The target is a bacterial acetyltransferase of the GNAT family.

Target sequence: MITYRSEKEIDLEVFVDLYRRSTLGERRPVDDLSTMAAMLRHSDVLITAWDGDLLVGLARSLTDYAYVAYLADLAVDAAYQRRGIGRELVRLTRAALAPSCHPHPAGSPESQ

Starting minibinder: MTEEEYAEIAKKVVKKYSHENDPYPIVLFPDDDNEPAKAAIFVKEDGKYVYKIYDINEEFYEKVDKLQ

All the structures and binding effects described here were computed, and none was measured.

The first variant, D22M, left predicted affinity about where it started. In a binder loop, D22 had hydrogen-bonded to the target's Y70, whereas methionine only grazed target R28, Y70 and A72. That bond seemed to contribute little, and the starting design remained the running best.

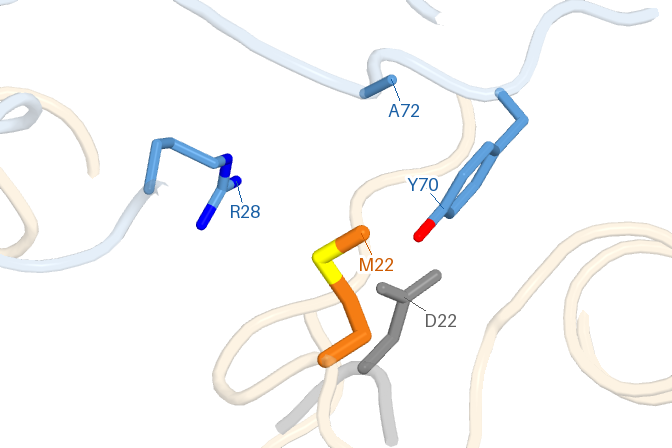
D22M beside target R28, Y70 and A72, with the old side chain in gray, the new one in orange and target residues in blue. The close-ups each come from a single predicted structure, whose polar contacts are dashed; a bond that most other predictions lack is treated as absent in the text.

F29M, in the binder's first strand, brought neither a predicted gain nor a loss. The phenylalanine had rested against target V68, while the more flexible methionine only brushed Y67 and V68. New contacts elsewhere, between binder L28, Y61 and D65 and target R94, R91 and R87 respectively, may have compensated. F29 stayed.

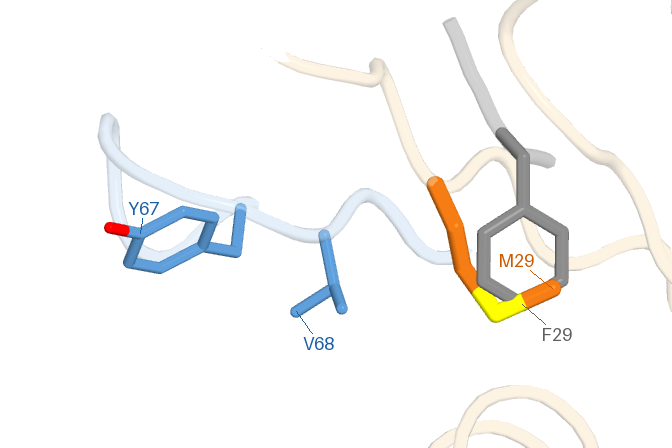
F29M with target Y67 and V68.

With Y17H, the binder performed much the same in silico. Histidine, like the tyrosine before it, reached from the first helix to lie against target L62 and Y70. A smaller, more polar ring apparently served here without offering an advantage, so it was not adopted.

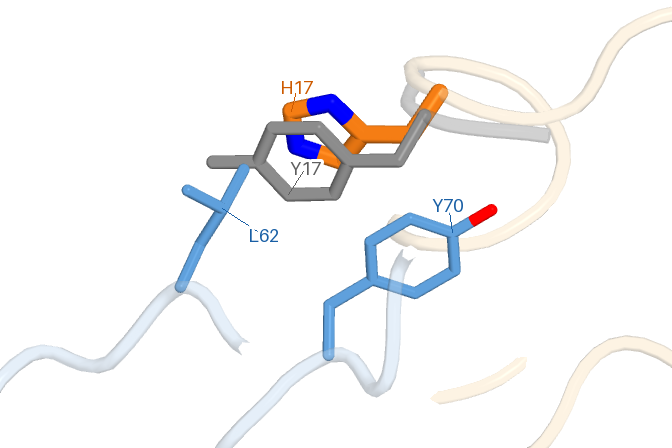
Y17H with target L62 and Y70, the old binder superimposed on the new pose.

V27F+Y61Q was less likely to bind, by the model, and was dropped. Binder V27, in the first strand, had only skimmed target V68 and A69, while Y61, in the second helix, had packed against target R87 and V90. The variant could not be placed reliably on the target, so its contacts are unknown. Crowding by phenylalanine and loss of the tyrosine's hydrophobic surface are both plausible causes, but neither substitution can be blamed individually.

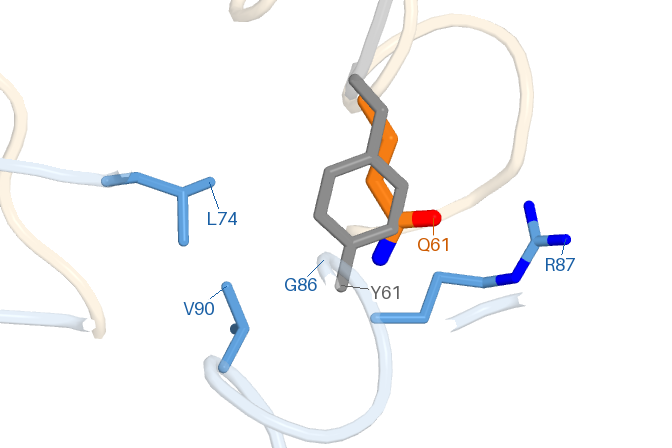
Y61Q near target L74, G86, R87 and V90, with the variant overlaid on the earlier design's pose.

Predicted affinity was essentially unchanged by F29V. Valine suits a strand, but it was short enough to make only glancing contact with target Y67 and V68. Binder Y61 picked up target R91 and binder Q68 met target V76, while the salt bridge from binder D31 to target R94 disappeared. F29 was retained, although its ring looked dispensable.

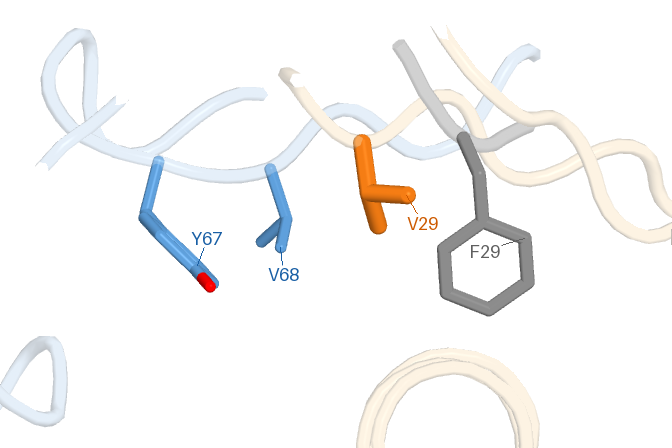
F29V with target Y67 and V68.

L28V also tied with the starting design in silico. This strand position kept its backbone hydrogen bond to target A69, but its side chain traded target V90 and T93 for R94, and binder S18 came against target Y70. Pairing between backbones does not require a particular side chain, which may explain the tolerance. Leucine stayed.

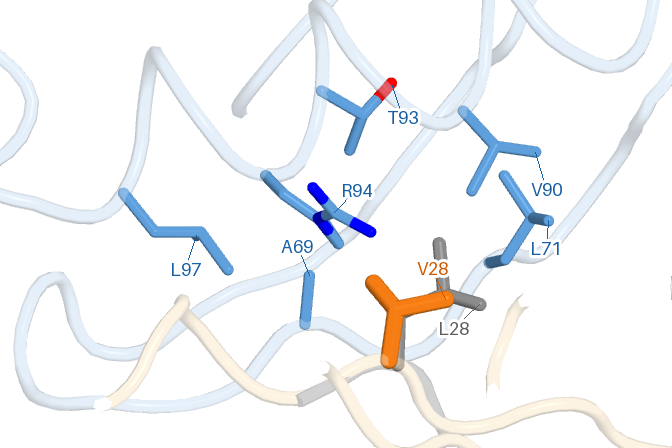
L28V among target A69, L71, V90, T93, R94 and L97.

V27I made no appreciable difference to predicted affinity. Valine had hardly reached target V68 and A69, and the slightly larger isoleucine settled against target Y70. The strand had room for an extra carbon, but the added contact was not enough to displace the starting design.

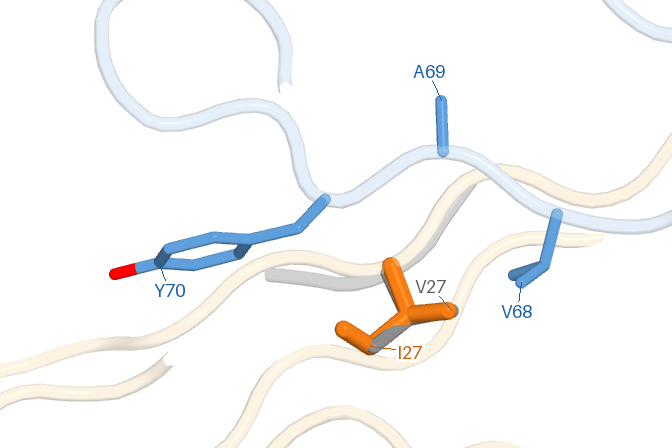
V27I with target V68, A69 and Y70.

P30F produced a predicted gain and became the running best. In the loop after the binder's first strand, proline had packed only on target Y67. Phenylalanine contacted target Y65, A66, Y67, V68 and L97, and formed a backbone hydrogen bond with Y67. Proline has no amide hydrogen to donate, so replacing it probably helped extend the strand pairing while the ring covered a largely hydrophobic patch.

The pose shifted too. Binder V27 now leaned on target V68, and binder N34 and E35 reached target P99, while L28 left target V90 and D31 lost its salt bridge to target R94.

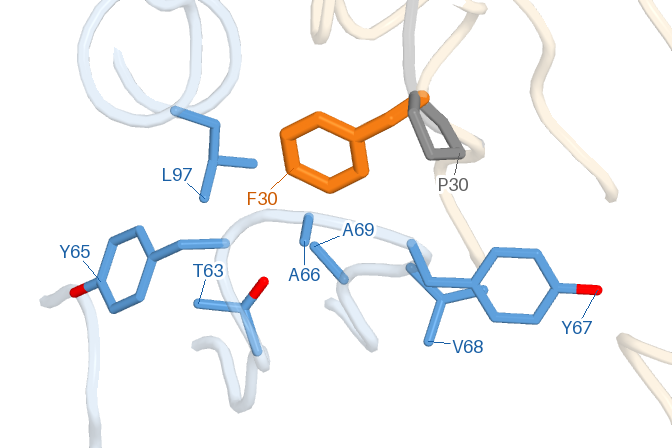
P30F with target T63, Y65, A66, Y67, V68, A69 and L97, the old binder superimposed on the new pose.

On this new background, L28V+I56Q gave no net predicted change and was set aside. Binder V28 kept the backbone bond to target A69 and packed against A69 and L71. At loop position 56, glutamine lay against target R94 as isoleucine had. Binder F29 and F30 gained contacts with R94, and D31 with target Y67, but the recently acquired ones from V27, N34 and E35 were lost. The rearrangements may have cancelled out.

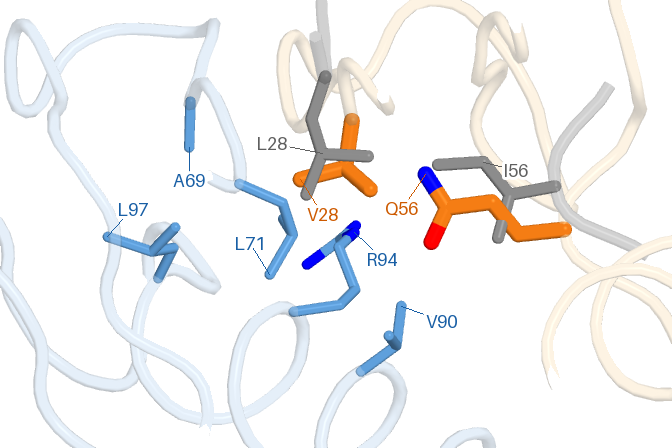
L28V+I56Q with target A69, L71, V90, R94 and L97.

E35Q was about as likely to bind as the running best, by the model. The binder's loop glutamate had rested on target P99, and glutamine made only faint contact with A98 and P99. Neither the charge nor that packing appeared important, and E35 remained.

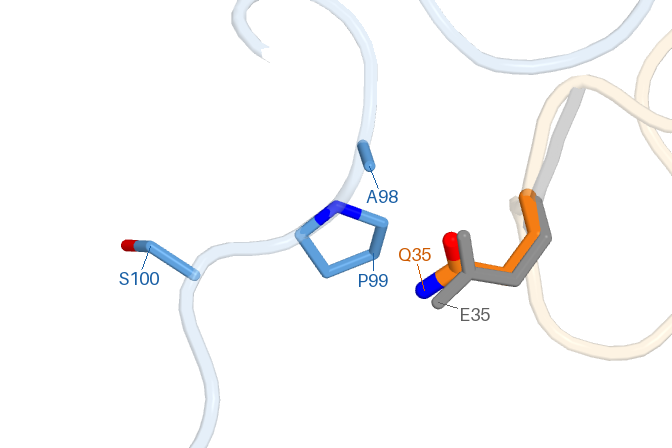
E35Q beside target A98, P99 and S100.

Predicted affinity held steady with Y61L. From the binder's second helix, leucine covered the same target residues that tyrosine now did: R87, V90 and R91. Binder D65 gained packing and a hydrogen bond at target G84, while V27 lost target V68 and V64 lost target R87. Arginine has a hydrocarbon stem beneath its charged tip, so a nonpolar side chain seemed sufficient here even without a ring. Tyrosine was kept.

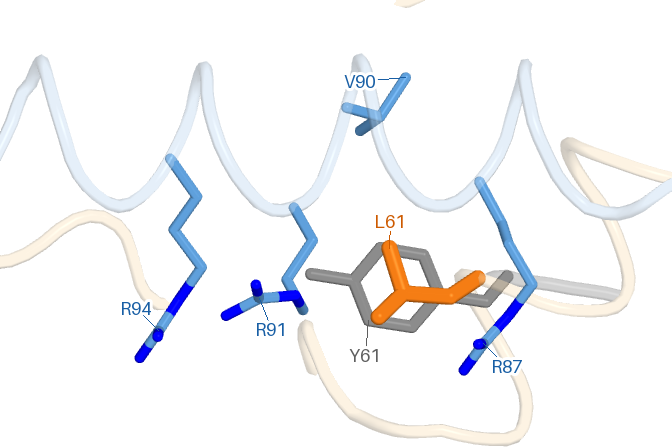
Y61L against target R87, V90, R91 and R94.

I26W caused a large predicted loss and was rejected. The binder's strand kept its backbone hydrogen bond to target L71, and tryptophan added packing against target L71, L74 and V90, while binder F30 gained target A69. These contacts do not explain the result. One possibility is that the bulky ring strained the fit between the paired strand and the nearby target helix.

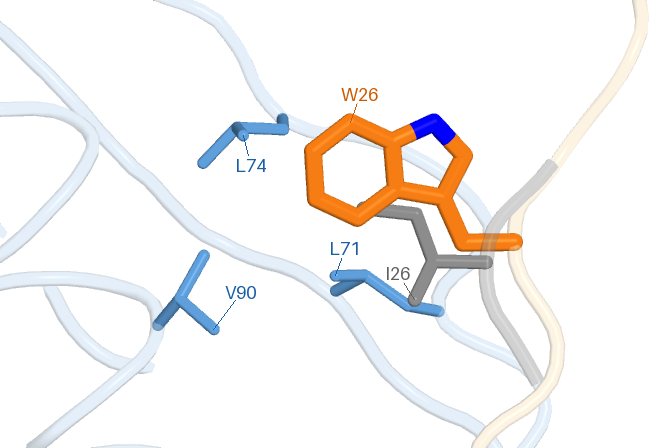
I26W with target L71, L74 and V90.

D65E outperformed the running best in silico and took its place. In the binder's second helix, aspartate had packed against target R87 and formed a salt bridge with it. Glutamate, longer by one carbon, instead hydrogen-bonded to the backbone of target R83, G84, G86 and R87 and packed on G84 and R87.

There a target loop turns into a helix, an arrangement that typically leaves backbone NH groups free to cradle a negative charge. The extra reach probably let the carboxylate enter this site, outweighing the lost salt bridge and the lost contacts of binder N34 with target P99 and binder V64 with R87.

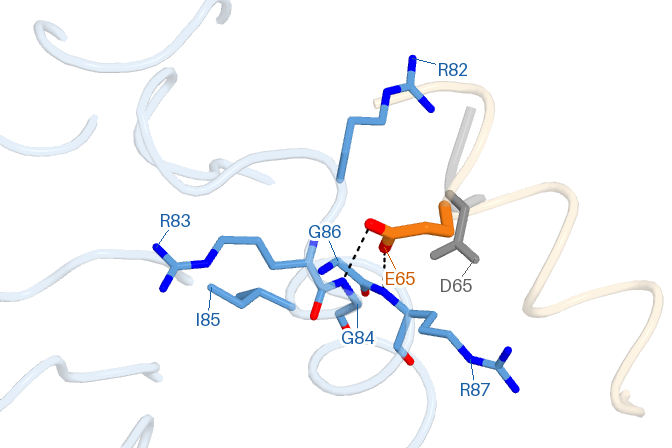
D65E with target R82, R83, G84, I85, G86 and R87.

Predicted affinity was higher with Q68V, which was carried forward. At the binder's C-terminus, glutamine had lain against target L74. Valine kept that contact and added target G86. A compact nonpolar side chain plausibly suited this spot because it could nestle against the leucine without burying a polar amide.

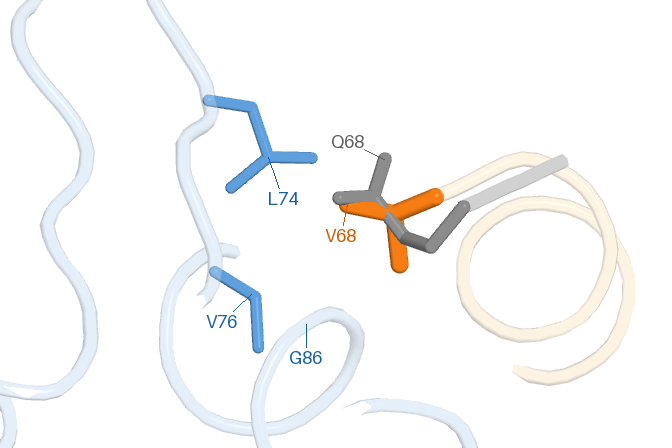
Binder Q68V with target L74, V76 and G86.

Y17F was neutral in silico. Without the hydroxyl, the ring on the binder's first helix still packed on target Y70 but no longer on L62. Together with the histidine variant, this suggested that the position accepted various rings with little preference. Y17 stayed.

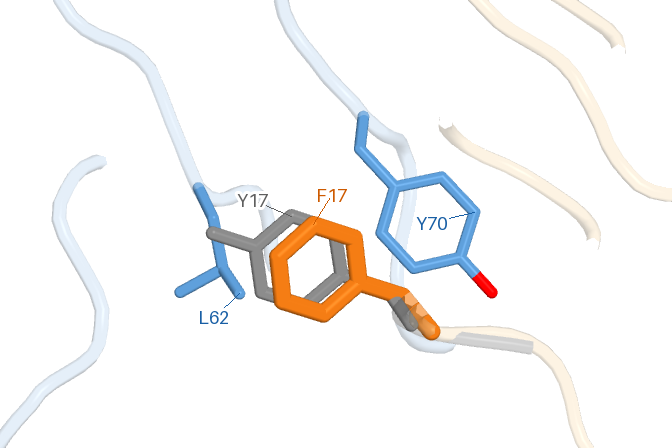
Y17F with target L62 and Y70.

For E62Q, predicted affinity scarcely moved. Both glutamate and glutamine, on the binder's second helix, were only just in contact with target R87. An acid near an arginine can look valuable, but this one had formed no salt bridge and its charge seemed to matter little. The substitution was not kept.

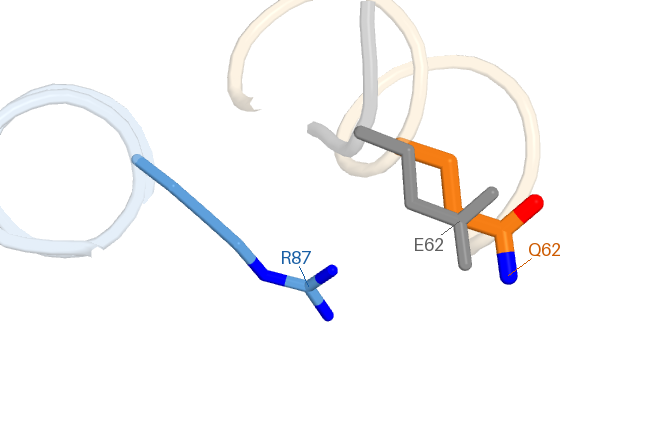
E62Q beside target R87.

P23L+P36L was more likely to bind, by the model, and became the running best. Both positions lie in binder loops. L23 packed on target R27 as proline had, and L36 preserved the backbone hydrogen bond to target R94 and the packing on R94 and L97, though not on A98. Elsewhere, binder V13 met target V68, N21 met target R27, and E65 added a hydrogen bond to the backbone of target R82. The binder's own V68 lost target G86.

Since the leucines reached no new partners, removing the rigid prolines may have helped by letting the rest of the binder settle. Neither substitution was tried alone, so the credit belongs to the pair.

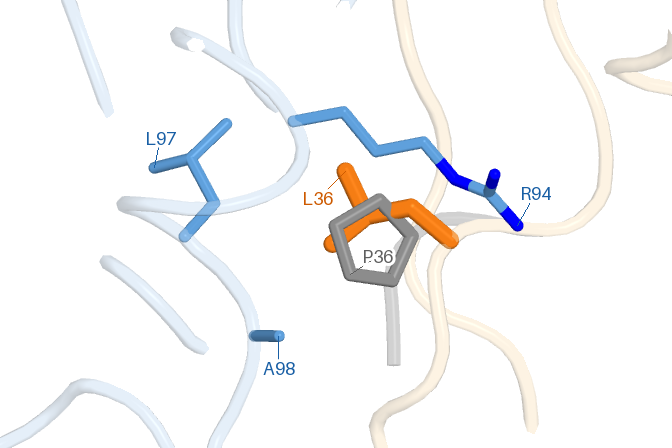
P36L with target R94, L97 and A98.

F30M underperformed in silico, and phenylalanine was retained. Methionine kept the loop's backbone hydrogen bond with target Y67 and its packing on A66 and Y67, but gave up Y65, V68 and L97. Binder M1 gained target Y67, while V13 lost target V68 and K66 lost its backbone hydrogen bond to target R82. Because the bond to Y67 survived, the broad aromatic ring probably accounted for some of the earlier benefit of P30F.

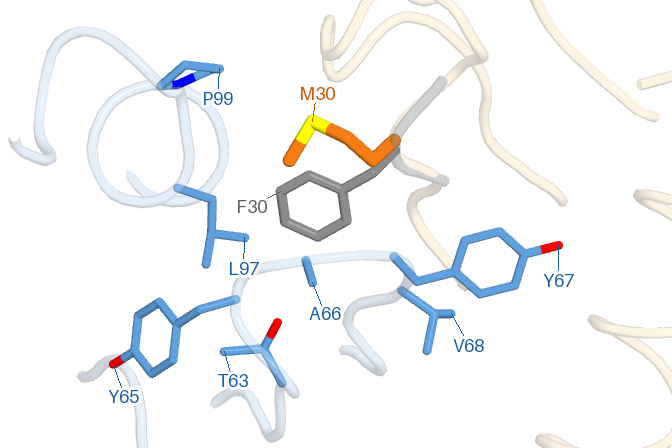
F30M with target T63, Y65, A66, Y67, V68, L97 and P99.

N34G left predicted affinity roughly level and was not adopted. The binder's loop asparagine had only fringed target Y65, A66 and P99, and glycine kept a slight touch on P99. Removing so peripheral a side chain seemed to cost little, even though binder K66 also lost its backbone bond to target R82.

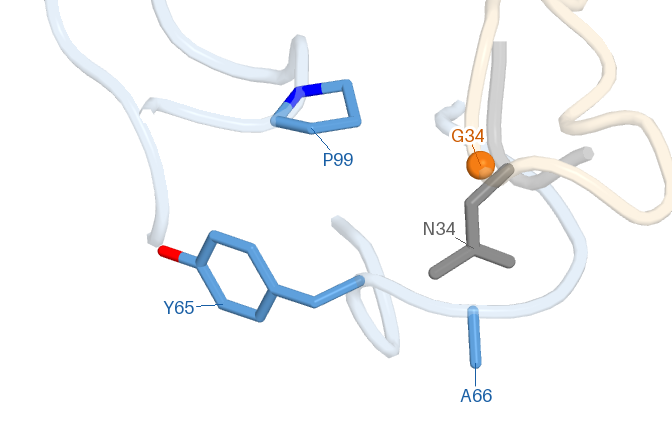
N34G near target Y65, A66 and P99.

The best design overall combined P23L, P30F, P36L, D65E and Q68V. It far outperformed the starting design in silico, and its interface was predicted with confidence.

Final sequence: MTEEEYAEIAKKVVKKYSHENDLYPIVLFFDDDNELAKAAIFVKEDGKYVYKIYDINEEFYEKVEKLV

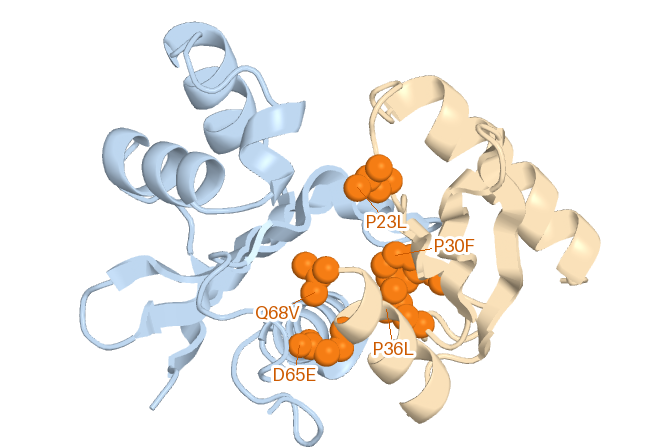
The whole final complex, with the target in pale blue, the binder in pale orange and side chains that differ from the start as orange spheres.

The predictions favor a binder that pairs its backbone with the target, through binder positions 26, 28 and 30 opposite target L71, A69 and Y67. Position 26 favors a moderately sized hydrophobic residue such as isoleucine over bulky tryptophan. Position 30 favors phenylalanine, spread across target Y65 to V68 and L97, over proline or methionine. Alongside the strand, binder V13 and a ring at 17 cover target V68, Y70 and L62.

The other favored anchor is glutamate at binder position 65, long enough to reach the target backbone around R82 to R87. Nearby, the model prefers valine to glutamine at the binder's C-terminus, against target L74 and V76, and accepts either tyrosine or leucine at 61, over target R87, V90 and R91. It also prefers leucines to prolines at 23 and 36, at least as a pair, beside target R27 and target R94 and L97 respectively.

Besides tryptophan at 26 and giving up the ring at 30, the predictions argue against combining V27F with Y61Q. They suggest little reward from the modest swaps tried at binder positions 17, 22, 27 to 29, 34, 35 and 62, where contacts could come and go with little change in predicted affinity.